# Substitutions in a nanobody against a DUF1307 domain-containing protein

The surface the binder covers is largely one face of a target helix, where greasy and aromatic side chains sit among acidic ones. Neighbouring strands and loops add polar and charged groups at its edge. The target is a DUF1307 domain-containing protein from Erysipelotrichaceae; the binder is a nanobody, which makes contact mainly through its three variable loops, CDR1 to CDR3. Every structure here is modelled, and every effect on binding is a computed prediction, not a measurement. Numbering counts along each chain as shown.

Target sequence: MKKLMVIMALCMMMVGCNSDDHEMVCTYKKDKDKGTITVRYSGDKIKQLQFDATQYIDSDLLDEVGEKDFEAYWRKNVEAYNKEGVSVDSAYDKETRMASMQIDVSLDQLKDRNYSDFYLNDNLSLKSFKKRVEDQLNYTCK

Starting binder sequence: EVQLVESGGGVVQPGGSLRLSCVASRIIKDNDPFAWYRQTPGNQRDWLATIFNEEHTYYADSVKGRFTVSRDNAKNTVYLQMNSLRPEDTALYYCRDHRENYWGQGTLVTVSS

Folding the sequences together gives this model.
Amino acid sequence: MKKLMVIMALCMMMVGCNSDDHEMVCTYKKDKDKGTITVRYSGDKIKQLQFDATQYIDSDLLDEVGEKDFEAYWRKNVEAYNKEGVSVDSAYDKETRMASMQIDVSLDQLKDRNYSDFYLNDNLSLKSFKKRVEDQLNYTCK
Amino acid sequence: EVQLVESGGGVVQPGGSLRLSCVASRIIKDNDPFAWYRQTPGNQRDWLATIFNEEHTYYADSVKGRFTVSRDNAKNTVYLQMNSLRPEDTALYYCRDHRENYWGQGTLVTVSS
Repeated sequence: MKKLMVIMALCMMMVGCNSDDHEMVCTYKKDKDKGTITVRYSGDKIKQLQFDATQYIDSDLLDEVGEKDFEAYWRKNVEAYNKEGVSVDSAYDKETRMASMQIDVSLDQLKDRNYSDFYLNDNLSLKSFKKRVEDQLNYTCK
Repeated sequence: EVQLVESGGGVVQPGGSLRLSCVASRIIKDNDPFAWYRQTPGNQRDWLATIFNEEHTYYADSVKGRFTVSRDNAKNTVYLQMNSLRPEDTALYYCRDHRENYWGQGTLVTVSS
């Protein structure tokens, strides 16, 4: 519920949405893990990606590494994506043991052509992206 | 379905070294956490080491400084280098995939003169 509101708020706050752009939403769920990729595109060209993922962290792992060290690790792991054209956020909820990340990629602002980090090809093809996340990451896109 | 296959166990004298391998049947990604445990008959499994990546490794006090966990993602393999082995290190050694929550079948290490 809180993550759905954050996704909706990010979309409403984003500069550059126009009437010719379309949206595809990809979802993944396995056990307690879930992910959503929201794709804004025009024709076959992707213009923006929003990744939102939540992962359950088992208690044995937390006992092994320590909860404070895990939180610092998780924050640093997600922050490594932060650059011009990419904004990131991370959280860890101690009560539920859910670690979450949000990554927003604005392709028109992205100077670094390291597209493979986001499952993109050089043409920013929607068709290629959809096939890749469905085949390799078990997402379902609508 | 994930399978983990440990190998590299055997008989070694005190002070000796062994390197254990754990091969995963899936592509392992950077930061997928894997761990090593050991177990003696009639006891619970003891945690030894956990690895997220080469810069983030964690060790139980009993093996710190003697054991080193590492990984080679290109080979889908996690390693445990065990140095300065002692008779009390004799056990069945398991790796664990913390992301998929699977265990291997174990590899036996015997430290005996």

In the starting model, the binder's Phe52 (CDR2) packs on target residues Leu61, Val65, Phe70 and Tyr73. Thr50 (CDR2) hydrogen-bonds to Glu64, as do Tyr37 and Trp47 of the framework. In CDR3, Arg96 pairs with Asp60 and Glu100 with Lys30, both through salt bridges. Each trial below changes the best design so far.

## 1. Lysine in place of Tyr58

The binder is altered by lysine in place of Tyr58, in CDR2. Its predicted grip on the target is thereby loosened, and the substitution is dropped. Tyr58 packs on the target's Val65. Lys58 keeps that packing, hydrogen-bonds to the backbone of Val65 and forms a salt bridge with Asp69. Elsewhere, binder Asn31 loses a hydrogen bond to Tyr73, while His56 and Arg96 gain polar contacts. On balance, these contacts don't explain the decline.

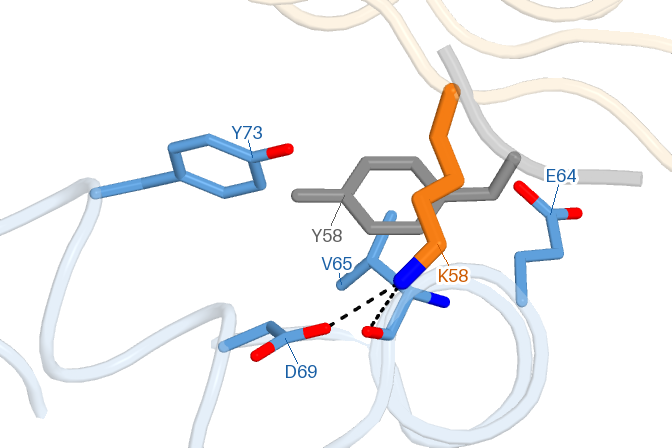
Lysine in place of Tyr58, with the old side chain gray, the new one orange and target residues Glu64, Val65, Asp69 and Tyr73 blue. The close-ups each come from a single predicted structure, whose polar contacts are dashed; the discussion ignores those that don't recur across predictions.

## 2. Lysine in place of Thr50

Bottom line on lysine in place of Thr50, in CDR2: much poorer predicted binding, so Thr50 stays. Thr50 hydrogen-bonds to the target's Glu64 and packs on Val65. With lysine, the model can't place the binder reliably, so no new contacts can be read. Lysine's charge is opposite to that of Glu64, so its greater size is the likelier problem.

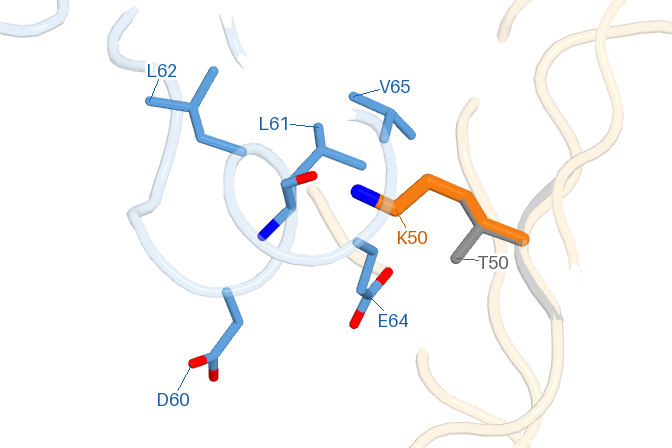
Lysine in place of Thr50, the variant laid onto the earlier design's pose, with target residues Asp60, Leu61, Leu62, Glu64 and Val65.

## 3. Aspartate in place of Asn53, phenylalanine in place of His98, aspartate in place of Glu100

So, the variant with aspartate in place of Asn53, phenylalanine in place of His98 and aspartate in place of Glu100 versus the best design so far: the variant is predicted to bind more weakly, and is set aside. Asn53 (CDR2) makes only slight contact with the target's Tyr73. In CDR3, His98 hydrogen-bonds to Asp58 and Glu64 and packs on Asp60 and Leu61, while Glu100 pairs with Lys30. The variant's placement is uncertain. Phenylalanine's side chain can't form histidine's hydrogen bonds, which may contribute, but the three effects can't be separated.

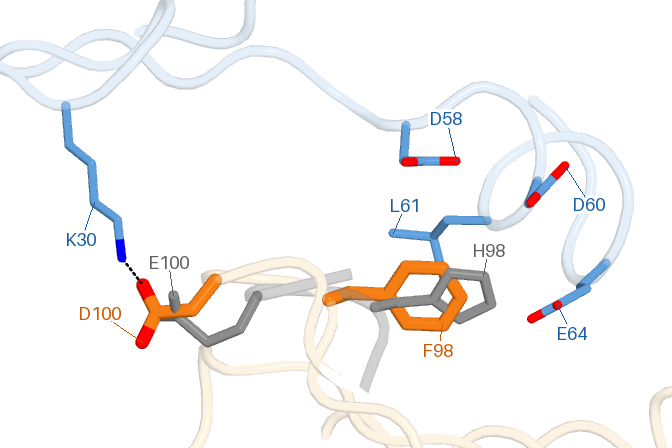
Phenylalanine in place of His98 and aspartate in place of Glu100, with target residues Lys30, Asp58, Asp60, Leu61 and Glu64.

## 4. Tyrosine in place of Phe52

The predicted grip on the target of the variant with tyrosine in place of Phe52, in CDR2, loosens greatly. Phe52 remains. It packs on the target's Leu61, Val65, Phe70 and Tyr73, a mostly greasy setting. The tyrosine variant has no reliable placement. The substitution adds only a hydroxyl, so a polar group in this setting is the probable cause.

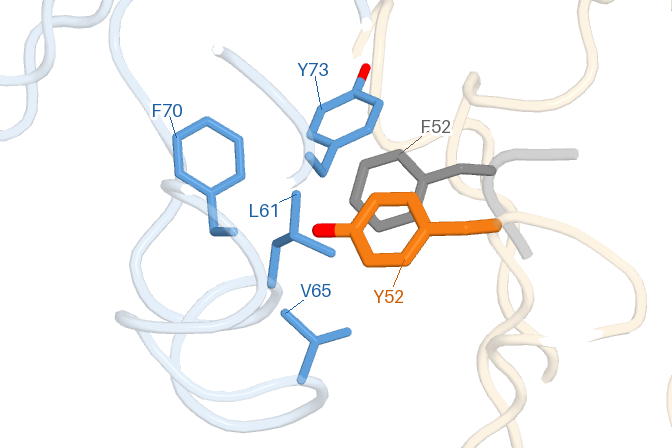
Tyrosine in place of Phe52, with target residues Leu61, Val65, Phe70 and Tyr73.

## 5. Histidine in place of Lys29

The binder is altered by histidine in place of Lys29, in CDR1. Its predicted grip on the target is thereby tightened, and His29 is carried forward. Lys29 has only a marginal contact with the target's Leu137, whereas His29 packs against it. A ring probably suits this greasy neighbour better than lysine's charged chain.

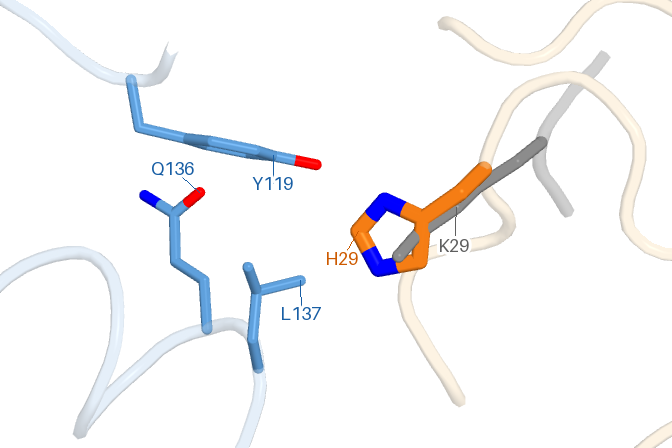
Histidine in place of Lys29, with target residues Tyr119, Gln136 and Leu137.

## 6. Tyrosine in place of His56

Bottom line on tyrosine in place of His56, in CDR2: improved predicted binding, and Tyr56 is carried forward. Both side chains pack on the target's Tyr73. Elsewhere, binder Asn31 no longer packs on Tyr73, and Trp47 loses its hydrogen bond to Glu64. The contact list therefore shows no clear gain; tyrosine's larger aromatic ring may simply suit Tyr73 better.

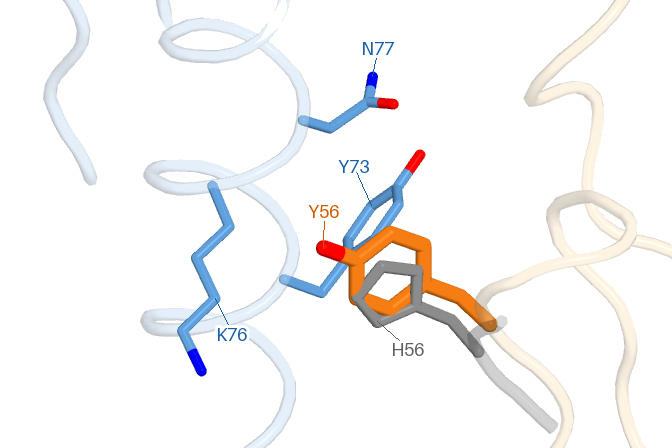
Tyrosine in place of His56, with target residues Tyr73, Lys76 and Asn77.

## 7. Serine in place of Asn31, glutamate in place of Asn53, alanine in place of Tyr56

So, the variant with serine in place of Asn31, glutamate in place of Asn53 and alanine in place of Tyr56 versus the best design so far: the variant is predicted to bind far more weakly, and is not kept. Asn31 (CDR1) hydrogen-bonds to the target's Tyr73 and Asn77; Ser31 only grazes them. Glu53 gains packing on Tyr73 and a salt bridge with Lys76. Ala56 still packs on Tyr73, but offers much less surface than tyrosine, a possible factor. His29 also loses its contacts with Gln136 and Leu137. The combination hides each share.

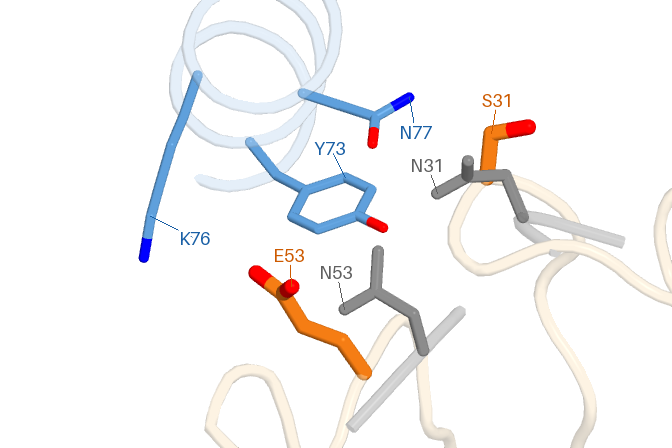
Serine in place of Asn31 and glutamate in place of Asn53, with target residues Tyr73, Lys76 and Asn77.

## 8. Glycine in place of Pro33, asparagine in place of Tyr58, aspartate in place of Arg96

The predicted grip on the target of the variant with glycine in place of Pro33, asparagine in place of Tyr58 and aspartate in place of Arg96 loosens greatly. None of the three is retained. Pro33 (CDR1) packs on the target's Leu61, Tyr58 on Val65, and Arg96 on Asp60, with which it also forms a salt bridge. The variant can't be placed reliably. Aspartate at 96 would put like charges together, a likely contributor, though nothing here isolates it.

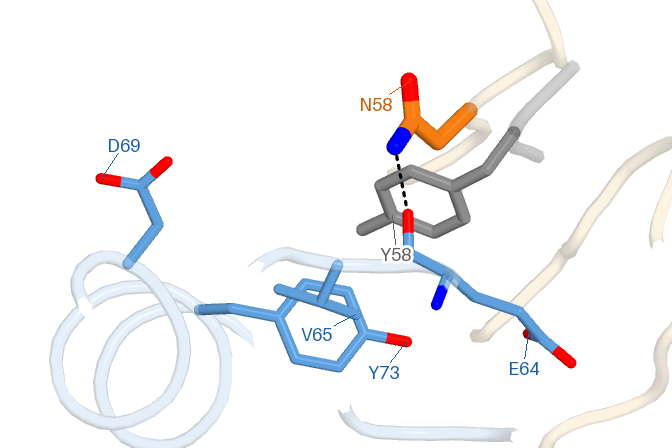
Asparagine in place of Tyr58, with target residues Glu64, Val65, Asp69 and Tyr73.

## 9. Serine in place of Thr50

The binder is altered by serine in place of Thr50. Its predicted grip on the target is thereby greatly loosened, and Thr50 stays. Ser50 keeps the hydrogen bond to the target's Glu64. Elsewhere, His29 loses its contacts with Gln136 and Leu137, while Tyr58 gains packing on Asp69 and Arg96 a salt bridge with Asp58. Serine lacks threonine's methyl group, which may matter, but the contacts don't fully explain so large a drop.

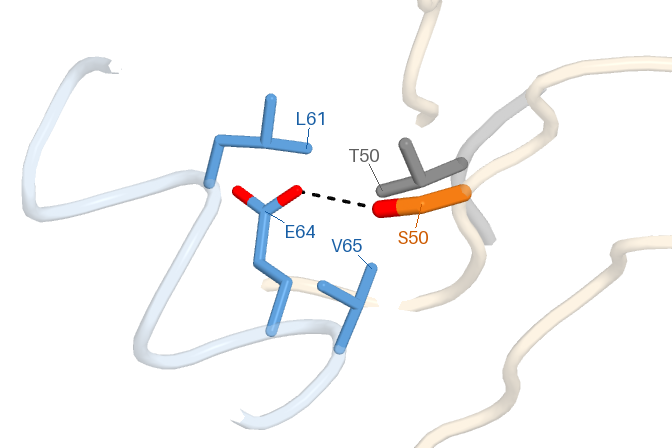
Serine in place of Thr50, with target residues Leu61, Glu64 and Val65.

## 10. Lysine in place of Ala35

Bottom line on lysine in place of Ala35, in CDR1: much poorer predicted binding, so Ala35 remains. Ala35 is small and lies close to the target's Glu64 with little real contact. The lysine variant has no dependable placement. Since lysine's charge should attract Glu64, its bulk is the likelier difficulty.

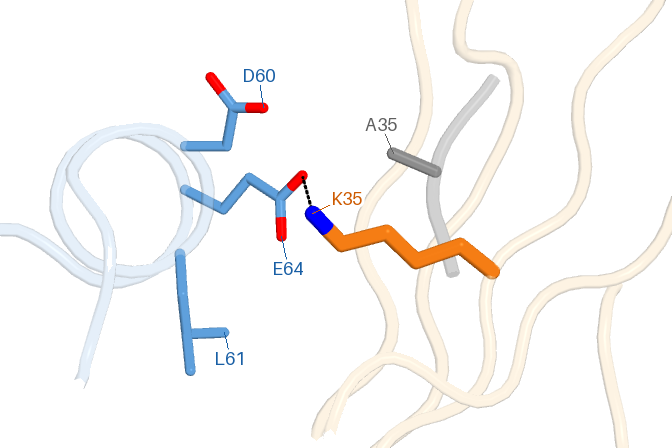
Lysine in place of Ala35, with target residues Asp60, Leu61 and Glu64.

## 11. Asparagine in place of Pro33, leucine in place of Phe52, tryptophan in place of Tyr56

So, the variant with asparagine in place of Pro33, leucine in place of Phe52 and tryptophan in place of Tyr56 versus the best design so far: the variant is predicted to bind tighter, and all three substitutions are carried forward. Asn33 keeps the packing on the target's Leu61 and adds a hydrogen bond to Tyr73. Leu52 still packs on Leu61, Val65 and Tyr73, but no longer on Phe70. Trp56 reaches Asp69 and Ala72 as well as Tyr73, plausibly because it is larger. His29 exchanges Gln136 and Leu137 for a hydrogen bond to Tyr119, and the backbones of Asp30 and Asn31 now hydrogen-bond to Tyr73 and Gln55 respectively. The gain belongs to the set.

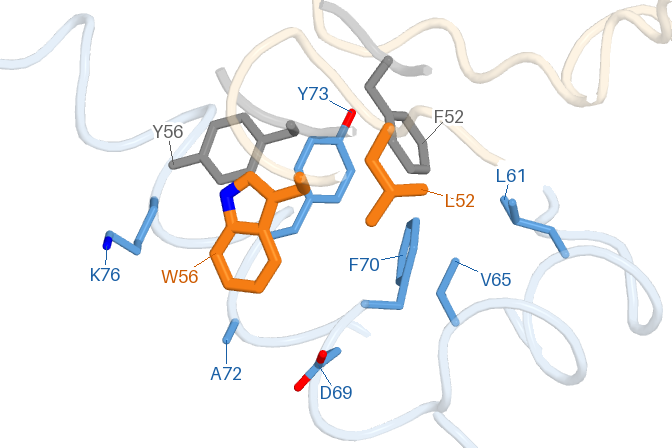
Leucine in place of Phe52 and tryptophan in place of Tyr56, with target residues Leu61, Val65, Asp69, Phe70, Ala72, Tyr73 and Lys76.

## 12. Arginine in place of Asn33

The predicted grip on the target of the variant with arginine in place of Asn33 loosens greatly, and Asn33 stays. Asn33 packs on the target's Leu61 and hydrogen-bonds to Tyr73. Arg33 instead hydrogen-bonds to the backbone of the target's Tyr56, and the whole binder adopts a different pose. Arginine is probably too large for the original arrangement.

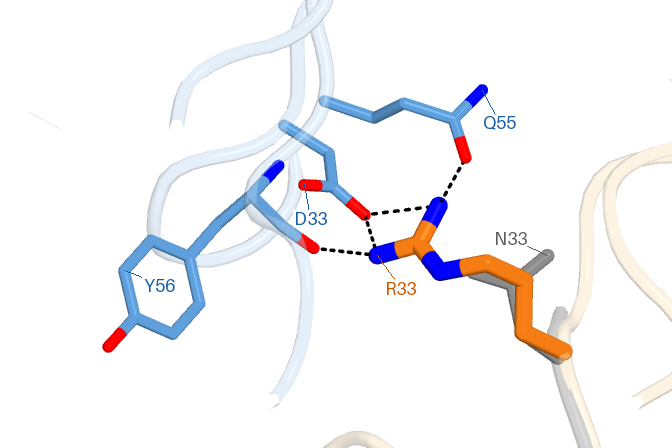
Arginine in place of Asn33, the old binder laid onto the new pose, with target residues Asp33, Gln55 and Tyr56.

## 13. Isoleucine in place of Leu52, serine in place of Asn53, phenylalanine in place of Tyr58

The binder is altered by isoleucine in place of Leu52, serine in place of Asn53 and phenylalanine in place of Tyr58. Its predicted grip on the target is thereby greatly loosened, and all three are dropped. Ile52 keeps Val65 and Tyr73 of the target but loses Leu61. Ser53 has less contact with Tyr73 than Asn53. Phe58 still packs on Val65 and Asp69 but, lacking a hydroxyl, loses the hydrogen bond to Asp69. Asn31 also gives up its contacts with Gln55 and Trp74. Which change costs most is unresolved.

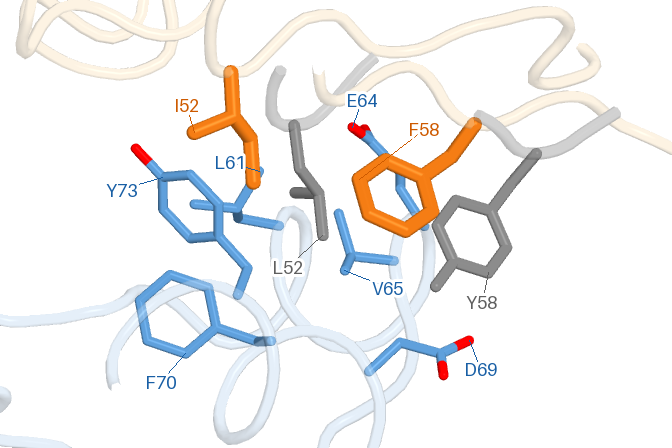
Isoleucine in place of Leu52 and phenylalanine in place of Tyr58, with target residues Leu61, Glu64, Val65, Asp69, Phe70 and Tyr73.

## 14. Tyrosine in place of His29, serine in place of Asp30, lysine in place of Thr50

Bottom line on tyrosine in place of His29, serine in place of Asp30 and lysine in place of Thr50: much poorer predicted binding, and none is kept. His29 hydrogen-bonds to and packs on the target's Tyr119, the backbone of Asp30 hydrogen-bonds to Tyr73, and Thr50 contacts Glu64 and Val65. The variant's placement is unreliable. Lys50 is a likely contributor, given its large cost alone in an earlier design, but the other two remain unjudged.

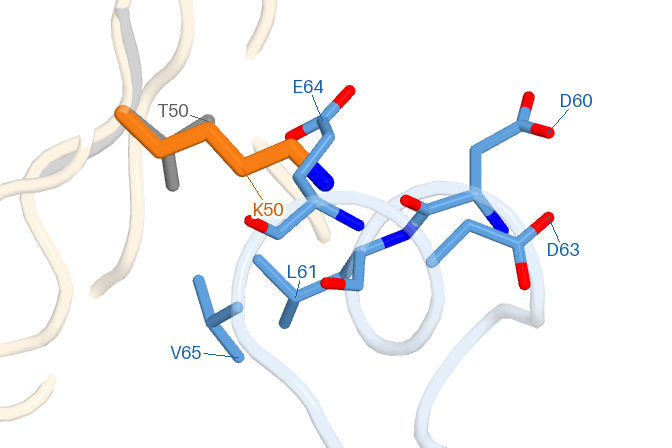
Lysine in place of Thr50, the variant laid onto the earlier design's pose, with target residues Asp60, Leu61, Asp63, Glu64 and Val65.

## 15. Valine in place of Thr50, glutamine in place of Leu52, phenylalanine in place of Tyr102

So, the variant with valine in place of Thr50, glutamine in place of Leu52 and phenylalanine in place of Tyr102 versus the best design so far: the variant is predicted to bind more weakly, and is set aside. Val50 packs on the target's Leu61 but, having no polar group, loses the hydrogen bond to Glu64. Gln52 hydrogen-bonds to and packs on Tyr73, giving up Leu61 and Val65. Phe102 (CDR3) loses tyrosine's hydrogen bond to Lys30. The pose shifts, and His29 moves from Tyr119 to Gln136, Leu137 and Asn138. The separate costs are unknown.

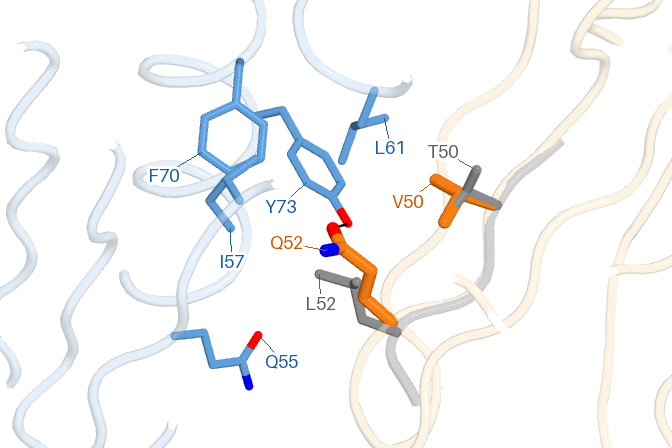
Glutamine in place of Leu52 and valine in place of Thr50, the old binder laid onto the new pose, with target residues Gln55, Ile57, Leu61, Phe70 and Tyr73.

## 16. Arginine in place of Leu52

The predicted grip on the target of the variant with arginine in place of Leu52 loosens greatly, and Leu52 stays. Leu52 packs on the target's Leu61, Val65 and Tyr73. The arginine variant can't be placed with confidence. A large, charged side chain probably suits this greasy contact poorly.

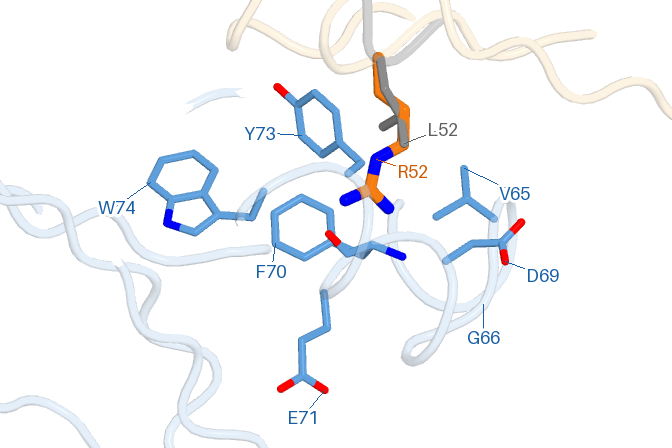
Arginine in place of Leu52, the variant laid onto the earlier design's pose, with target residues Val65, Gly66, Asp69, Phe70, Glu71, Tyr73 and Trp74.

## 17. Serine in place of Asp30, leucine in place of Trp56, lysine in place of Arg96

The binder is altered by serine in place of Asp30, leucine in place of Trp56 and lysine in place of Arg96. Its predicted grip on the target is thereby greatly loosened, and none is retained. Ser30 loses the backbone hydrogen bond to the target's Tyr73. Leu56 packs on Tyr73 alone, no longer reaching Asp69 or Ala72, as expected of a smaller side chain. Lys96 keeps the salt bridges with Asp58 and Asp60 but not the packing on Asp60. Asn31 also loses Gln55 and Trp74. No single change can be blamed.

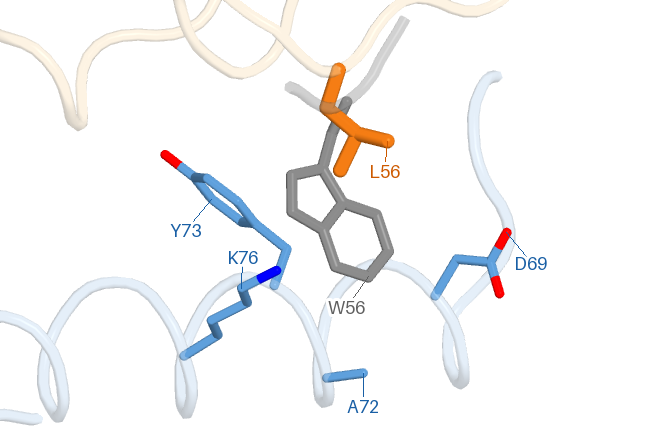
Leucine in place of Trp56, with target residues Asp69, Ala72, Tyr73 and Lys76.

## The best design

The best design overall is the one from trial 11. It differs from the start by His29, Asn33, Leu52 and Trp56, and is predicted to bind far better.

Final binder sequence: EVQLVESGGGVVQPGGSLRLSCVASRIIHDNDNFAWYRQTPGNQRDWLATILNEEWTYYADSVKGRFTVSRDNAKNTVYLQMNSLRPEDTALYYCRDHRENYWGQGTLVTVSS

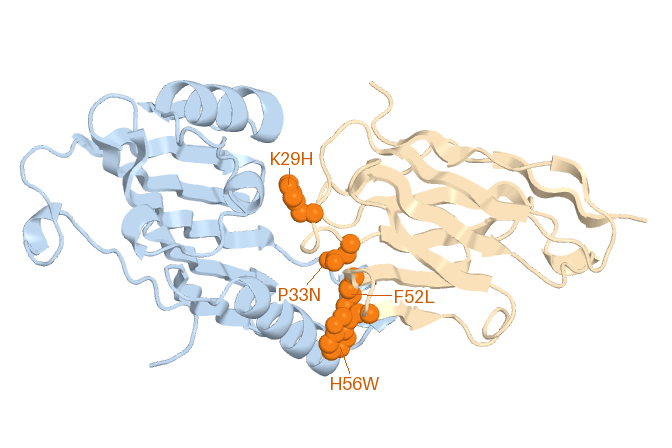
The whole final complex, target pale blue and binder pale orange, with the side chains that differ from the start as orange spheres.

## What this target wants from a binder

The predictions favor a greasy, uncharged side chain at position 52, against the target's Leu61, Val65 and Tyr73. Phenylalanine and leucine both serve there; tyrosine and arginine each fail alone, while isoleucine and glutamine fall only in combinations. Position 56 favors an aromatic ring over Tyr73: tyrosine beats histidine on its own, and tryptophan does well in company.

Position 50 favors threonine, beside Glu64 and Val65. Serine and lysine each cost much alone, so the hydrogen bond to Glu64 is not enough by itself. Position 35 favors small alanine over lysine, and position 33 favors asparagine over arginine. Position 58 favors tyrosine over lysine, even though lysine can pair with Asp69.

At the edges, histidine is favored over lysine at 29. In CDR3, Arg96 faces Asp58 and Asp60, His98 faces Asp58 and Glu64, and Glu100 faces Lys30. These matched partners look worth keeping, although changes there were tried only in combinations. Above all, the predictions advise against long charged side chains at 33, 35, 50 and 52: an acidic neighbour does not make room for a lysine.